Q: The target is a putative Se/S carrier protein-like domain-containing protein from Syntrophomonadaceae, and the binder is a nanobody, numbered sequentially along its chain.

Target sequence: MDKSLFRTNDYCLFTFGSTSHALKAEAHLKRIGANFITIPTLREISASCGLSIKMYCDNREAYYCSIKENNILVDGVYHVTKRGNKLELQKIEGK

Starting nanobody: EVQLVESGGGLVQAGGSLRLSCVASGITFNMNDMAWYRQPPGNERDWVATILRDATLYADSVKGRFTVSRDNAKNTLYLQMNSLEPEDTATYYCWDVIEDIWGQGTLVTVSS

How does the starting design sit?

A: All structures and binding effects here are computed, not measured. The nanobody lies against a mostly helical patch. Its W47, T50, L52 and V97 pack around target I32, with T50 also hydrogen-bonding to that residue's backbone. Target R31 meets binder W95, forms a salt bridge with D100 and makes a backbone hydrogen bond with Y37. Binder R53 pairs with target E69, and binder D33 hydrogen-bonds to target S66. This design is our first reference, meaning the best so far.

Q: Take D33G+L52F+D100G. Binder D33 bonds to target S66, L52 packs against I32 and S66, and D100 pairs with R31. What's the predicted effect on binding?

A: Strongly negative. No reliable pose emerges. The glycines remove polar side chains while phenylalanine adds bulk, and any of these changes could be responsible.

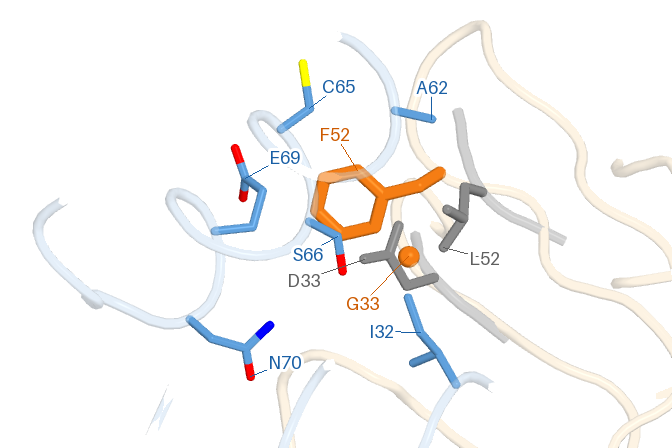
L52F and D33G near target I32, S66 and E69, with old side chains gray, new ones orange and target residues blue. Dashes in these pictures mark polar contacts in a single prediction; the text goes by what most predictions agree on, which may be fewer bonds.

Q: In T50S+L57P+D100E, the outgoing T50 holds target I32, L57 grazes I32, G33, A34 and Y63, and D100 pairs with R31. Is this favourable or unfavourable?

A: Very unfavourable, by prediction, with no settled placement. Serine keeps the hydroxyl and glutamate the charge, but proline constrains the backbone. The variant cannot separate their effects.

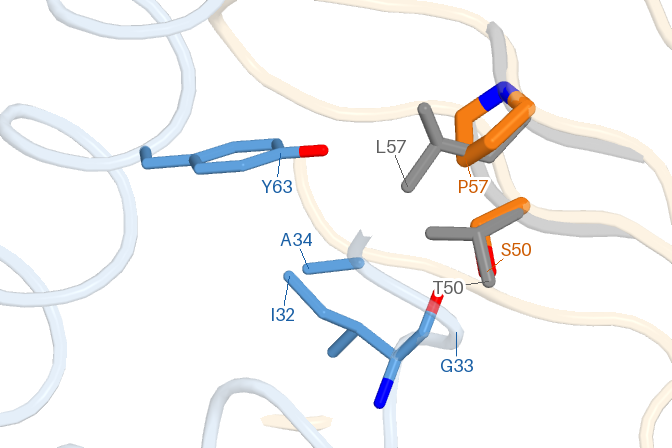
L57P and T50S with target I32, G33, A34 and Y63.

Q: T50A+L57R+D100S changes the same residues, which meet target I32, the G33 loop and R31. How does it compare with the reference?

A: It probably underperforms by a wide margin, and its pose is uncertain. Losing the threonine hydroxyl, losing the acid or adding a long charged side chain could each be costly.

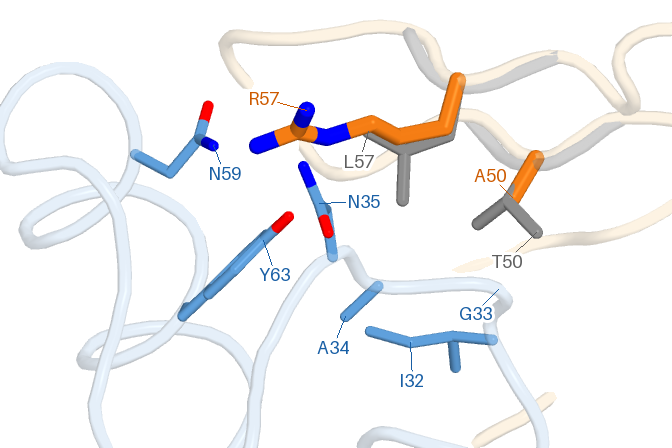
L57R and T50A with target I32, G33, A34 and Y63.

Q: L52R alone replaces the CDR2 leucine lying against target I32 and S66. Is that a gain or a loss?

A: Seemingly a large loss, as the prediction finds no dependable binding mode. The leucine's place beside an isoleucine likely suits a compact hydrocarbon far better than a long, charged arginine.

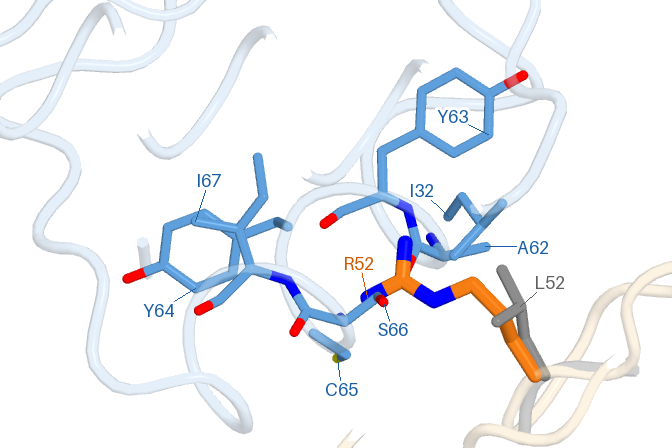
L52R with target I32, A62, Y63 and S66.

Q: D33Y+L52F+W95E replaces the binder's contacts with target S66, I32 and R31. Would it be preferred over the reference?

A: No, the reference is predicted to bind far better. Glutamate could in principle pair with R31, but there is no trustworthy pose to show it. The new rings may crowd the site, or the tryptophan may be missed.

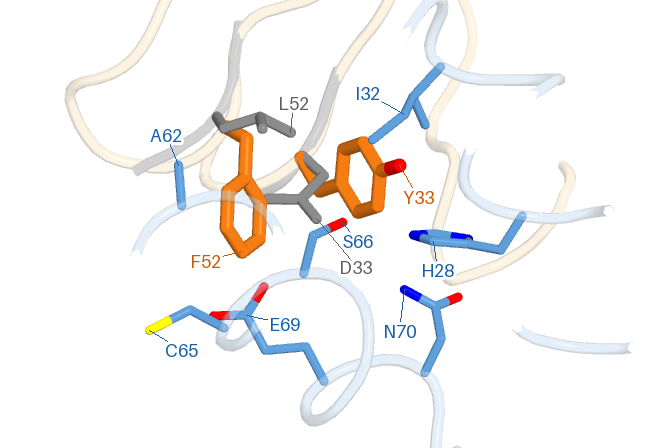
D33Y and L52F with target I32, S66, E69 and N70.

Q: With D33V+L52N+L57I, the old residues bond to target S66, pack on I32 and S66, and brush the G33 loop, respectively. What's the expected effect?

A: Sharply negative, and the complex is poorly defined. Valine removes a polar group while asparagine puts one in a greasy spot. Both are plausible costs, though neither is isolated.

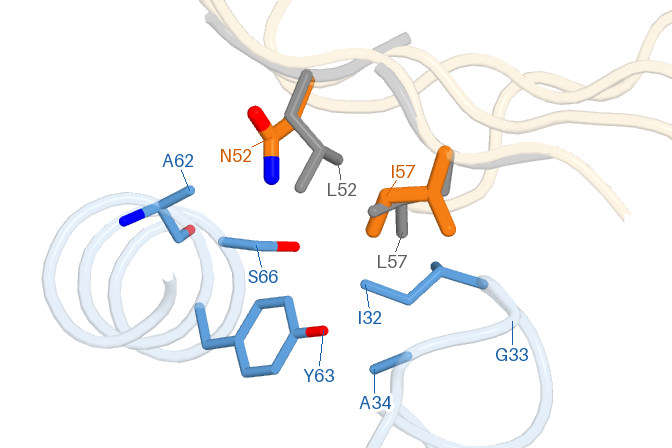
L57I and L52N with target I32, G33, Y63 and S66.

Q: D33E+A55F+D100E lengthens the acids facing target S66 and R31, and enlarges an alanine that just reaches A62. Is it favourable?

A: It is predicted to be highly unfavourable, with no convincing pose. Keeping the charges is not enough here. The longer acids may misplace their tips, or the phenyl ring may not fit.

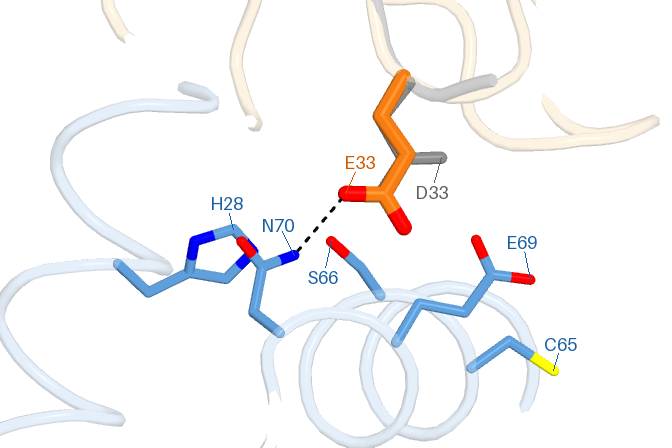
D33E with target S66, E69 and N70.

Q: Consider D33A alone. The aspartate bonds to target S66 but also sits near the like charge of E69. How does the variant compare?

A: It probably falls far short of the reference, with no clear placement. Alanine removes the repulsion, but also the ability to hydrogen-bond, which suggests that this position benefits from a suitably sized polar group.

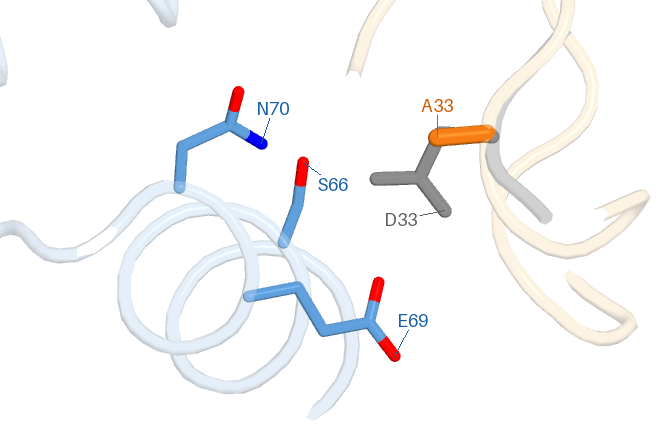
D33A with target S66, E69 and N70.

Q: N32D changes a CDR1 asparagine with no steady target contact. Gain or loss?

A: A large predicted loss, leaving no reliable pose. Direct contacts don't explain it. Another acid near target E69, or a change in loop shape, is only a guess.

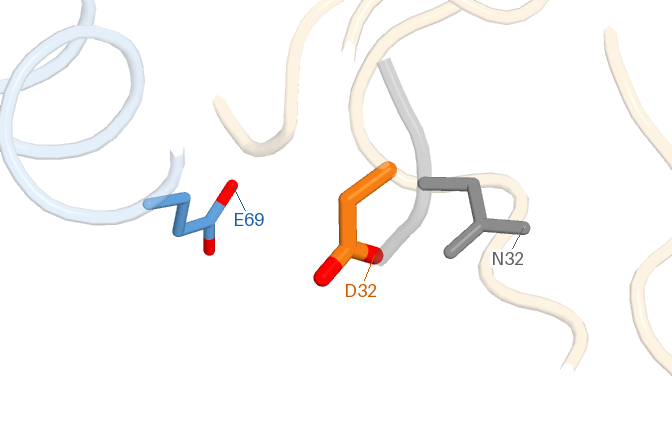
N32D with target E69.

Q: L52T shortens the side chain packed against target I32 and S66. Would it be preferred?

A: No, the reference is expected to bind better. The nanobody adopts a different pose, where T52 only skims target G50. Threonine may be too short and polar to maintain the original packing.

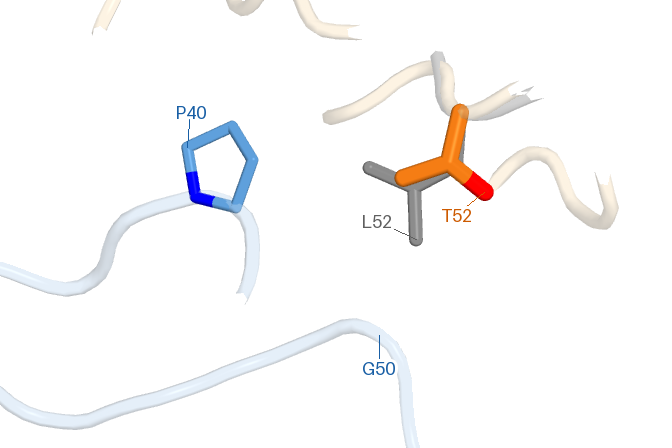
L52T with target P40 and G50.

Q: In L52H+L57I+V97T, the outgoing L52 and V97 pack on target I32, and L57 touches it lightly. What's the predicted effect?

A: Strongly negative, with the placement unresolved. Histidine and threonine both bring polarity to the surroundings of I32, a likely penalty, though the blame cannot be divided.

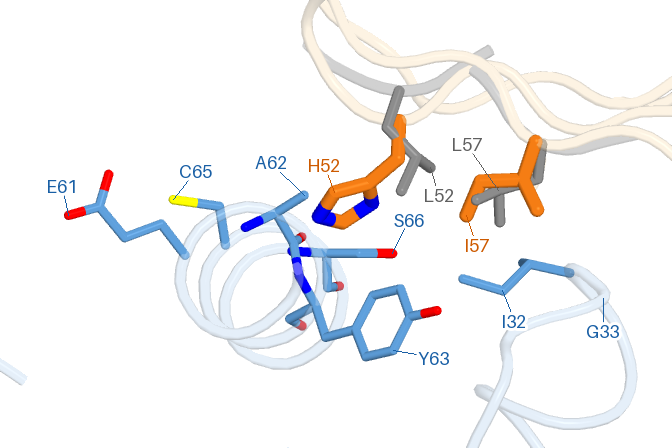
L52H and L57I with target I32, G33, Y63 and S66.

Q: A55L enlarges the CDR2 alanine that only brushes target A62. Favourable or unfavourable?

A: Favourable in the prediction, and it becomes the reference. L55 packs against target N59, A62 and Y63, and binder L52 now reaches Y63 too. Leucine seems to fill space that alanine leaves open, extending the nonpolar contact. Binder D33 loses its hydrogen bond to S66, so that bond is evidently not essential in this setting.

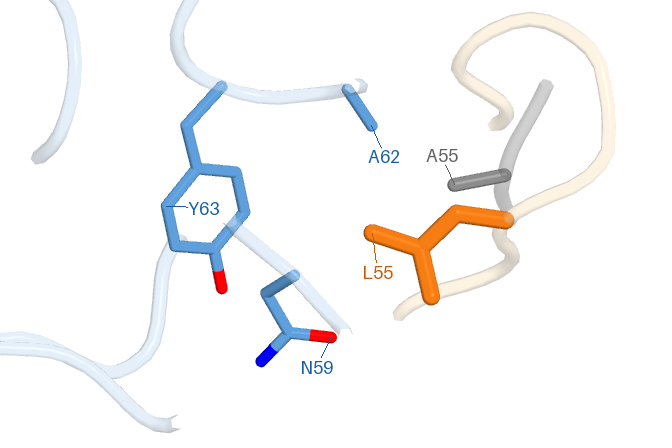
A55L with target N59, A62 and Y63.

Q: Building on A55L, consider W95D+I98N+D100Q. Binder W95 now packs on target R31 and I32, I98 grazes E69 and N70, and D100 pairs with R31. How does it compare?

A: It probably underperforms the reference, despite new polar contacts. D95 forms a salt bridge with target R31, N98 hydrogen-bonds to N70, Q100 rests against R31, and the backbone of binder V97 bonds to R31. These may not repay the loss of tryptophan's broad surface, since polar groups must give up water to pair. No single swap is isolated.

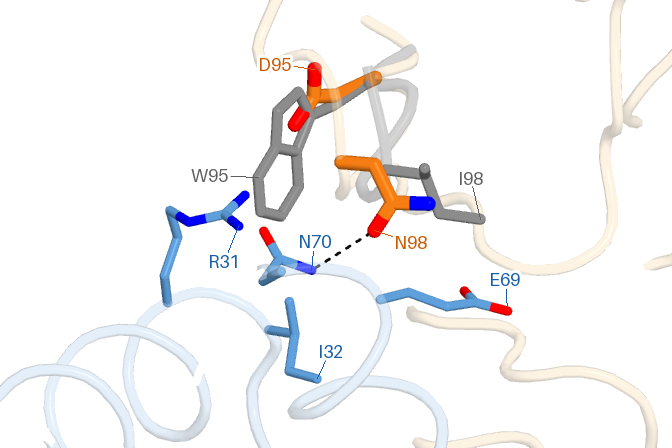
I98N and W95D with target R31, I32, E69 and N70.

Q: L55N replaces the leucine covering target N59, A62 and Y63. Gain or loss?

A: Seemingly a heavy loss, with no dependable pose predicted. Asparagine is close to leucine in size but polar, so leucine's advantage over alanine likely comes from hydrophobic surface rather than bulk alone.

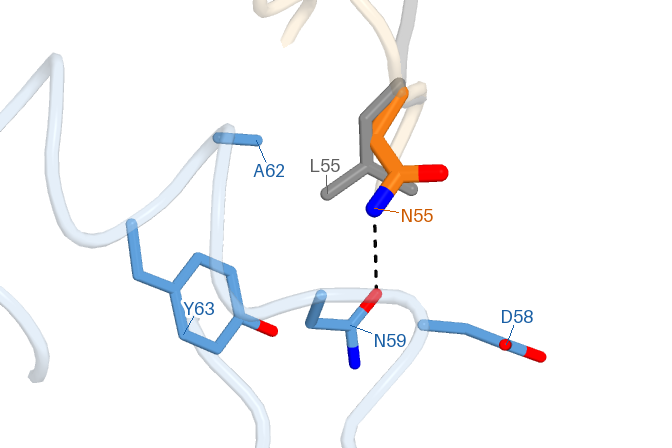
L55N with target N59, A62 and Y63.

Q: In D33N+E99K+D100N, binder D33 lies near the like charge of target E69, E99 has no steady contact, and D100 pairs with R31. Would this be preferred?

A: Yes, it is predicted to bind better, and these swaps join A55L in the reference. N33 hydrogen-bonds to target S66 and E69 and packs against S66. N100 trades the salt bridge for a hydrogen bond to R31, while K99 makes no lasting contact. Binder I98 gains packing on target N70, and W95 loses it on I32.

Asparagine at 33 keeps aspartate's shape but can donate a hydrogen bond to the acid that aspartate would repel. That is an appealing explanation, but the credit belongs to the swaps together.

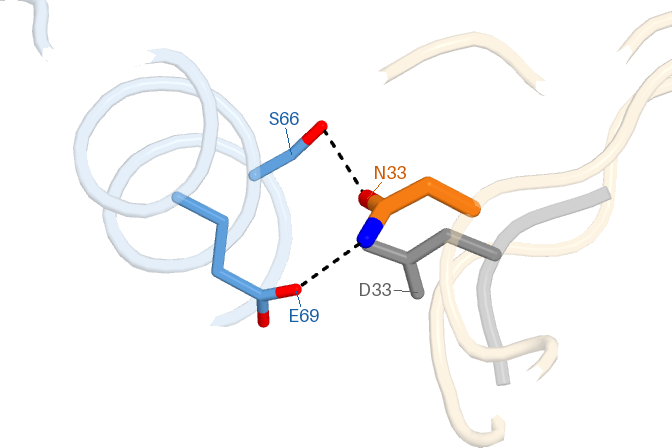
D33N with target S66 and E69.

Q: N100T replaces the asparagine bonded to target R31. Favourable, neutral or negative for predicted binding?

A: Strongly negative. T100 makes no steady contact, and binder N33 also loses its bond and packing with target S66. Threonine's shorter, branched side chain probably cannot reach the arginine, and the effect appears to spread across the interface.

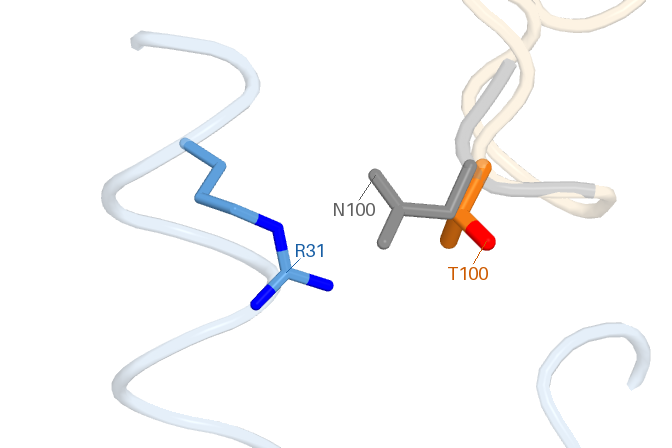
N100T with target R31.

Q: L57P alone changes the leucine that lightly touches target I32, G33, A34 and Y63. Is it favourable?

A: Very unfavourable, as modelled. P57 still brushes target I32 and G33, but binder L52 loses its packing on A62 and S66. Proline restricts the backbone and lacks an amide hydrogen, so it may distort CDR2. That could also contribute to the result for T50S+L57P+D100E.

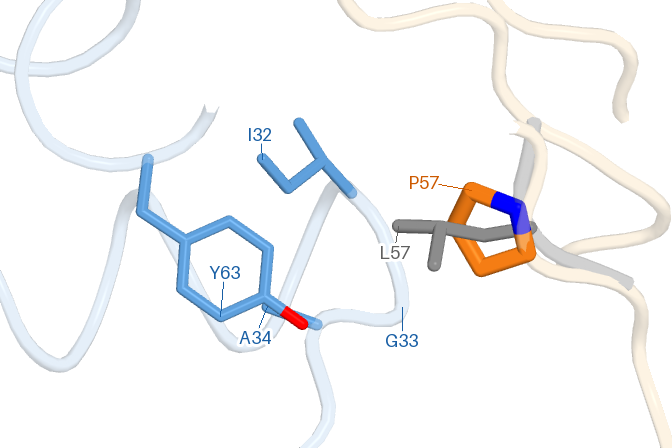
L57P with target I32, G33, A34 and Y63.

Q: Which design is best overall?

A: The one carrying D33N+A55L+E99K+D100N. It is predicted to bind far better than the start, and its modelled interface is confident.

Final nanobody: EVQLVESGGGLVQAGGSLRLSCVASGITFNMNNMAWYRQPPGNERDWVATILRDLTLYADSVKGRFTVSRDNAKNTLYLQMNSLEPEDTATYYCWDVIKNIWGQGTLVTVSS

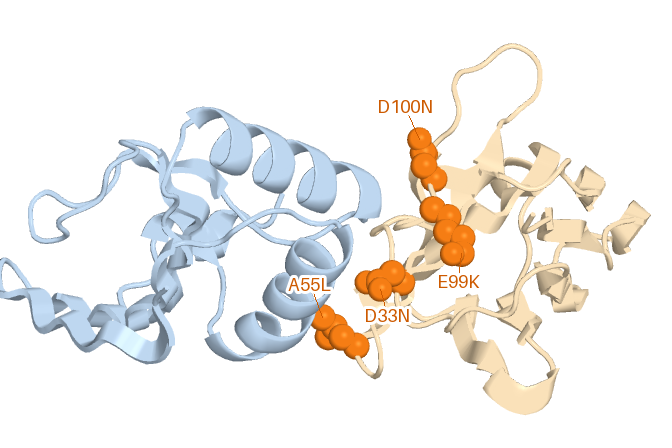
The whole final complex, with the target pale blue, the binder pale orange and side chains that differ from the start as orange spheres.

Q: What does this target want from a binder?

A: The predictions favour a nonpolar surface running from target I32 to A62 and Y63. Binder W47, T50, L52 and V97 surround I32, with W47 and T50 also bonding to its backbone, and L55 extends the cover over N59, A62 and Y63. Single swaps support leucine at both 52 and 55.

Around that core, they favour polar groups with the right reach. Binder N33 serves target S66 and E69, R53 pairs with E69, and I98 packs on E69 and N70. Target R31 is held by W95, Y37 and N100, and needs no salt bridge in the best design. The asparagines at 33 and 100 arrive together with K99, so their separate shares of the gain are unknown.

The predictions argue against arginine or threonine at binder 52, asparagine at 55, proline at 57, alanine at 33, aspartate at 32 and threonine at 100. They also caution against giving up broad packing merely to add polar contacts.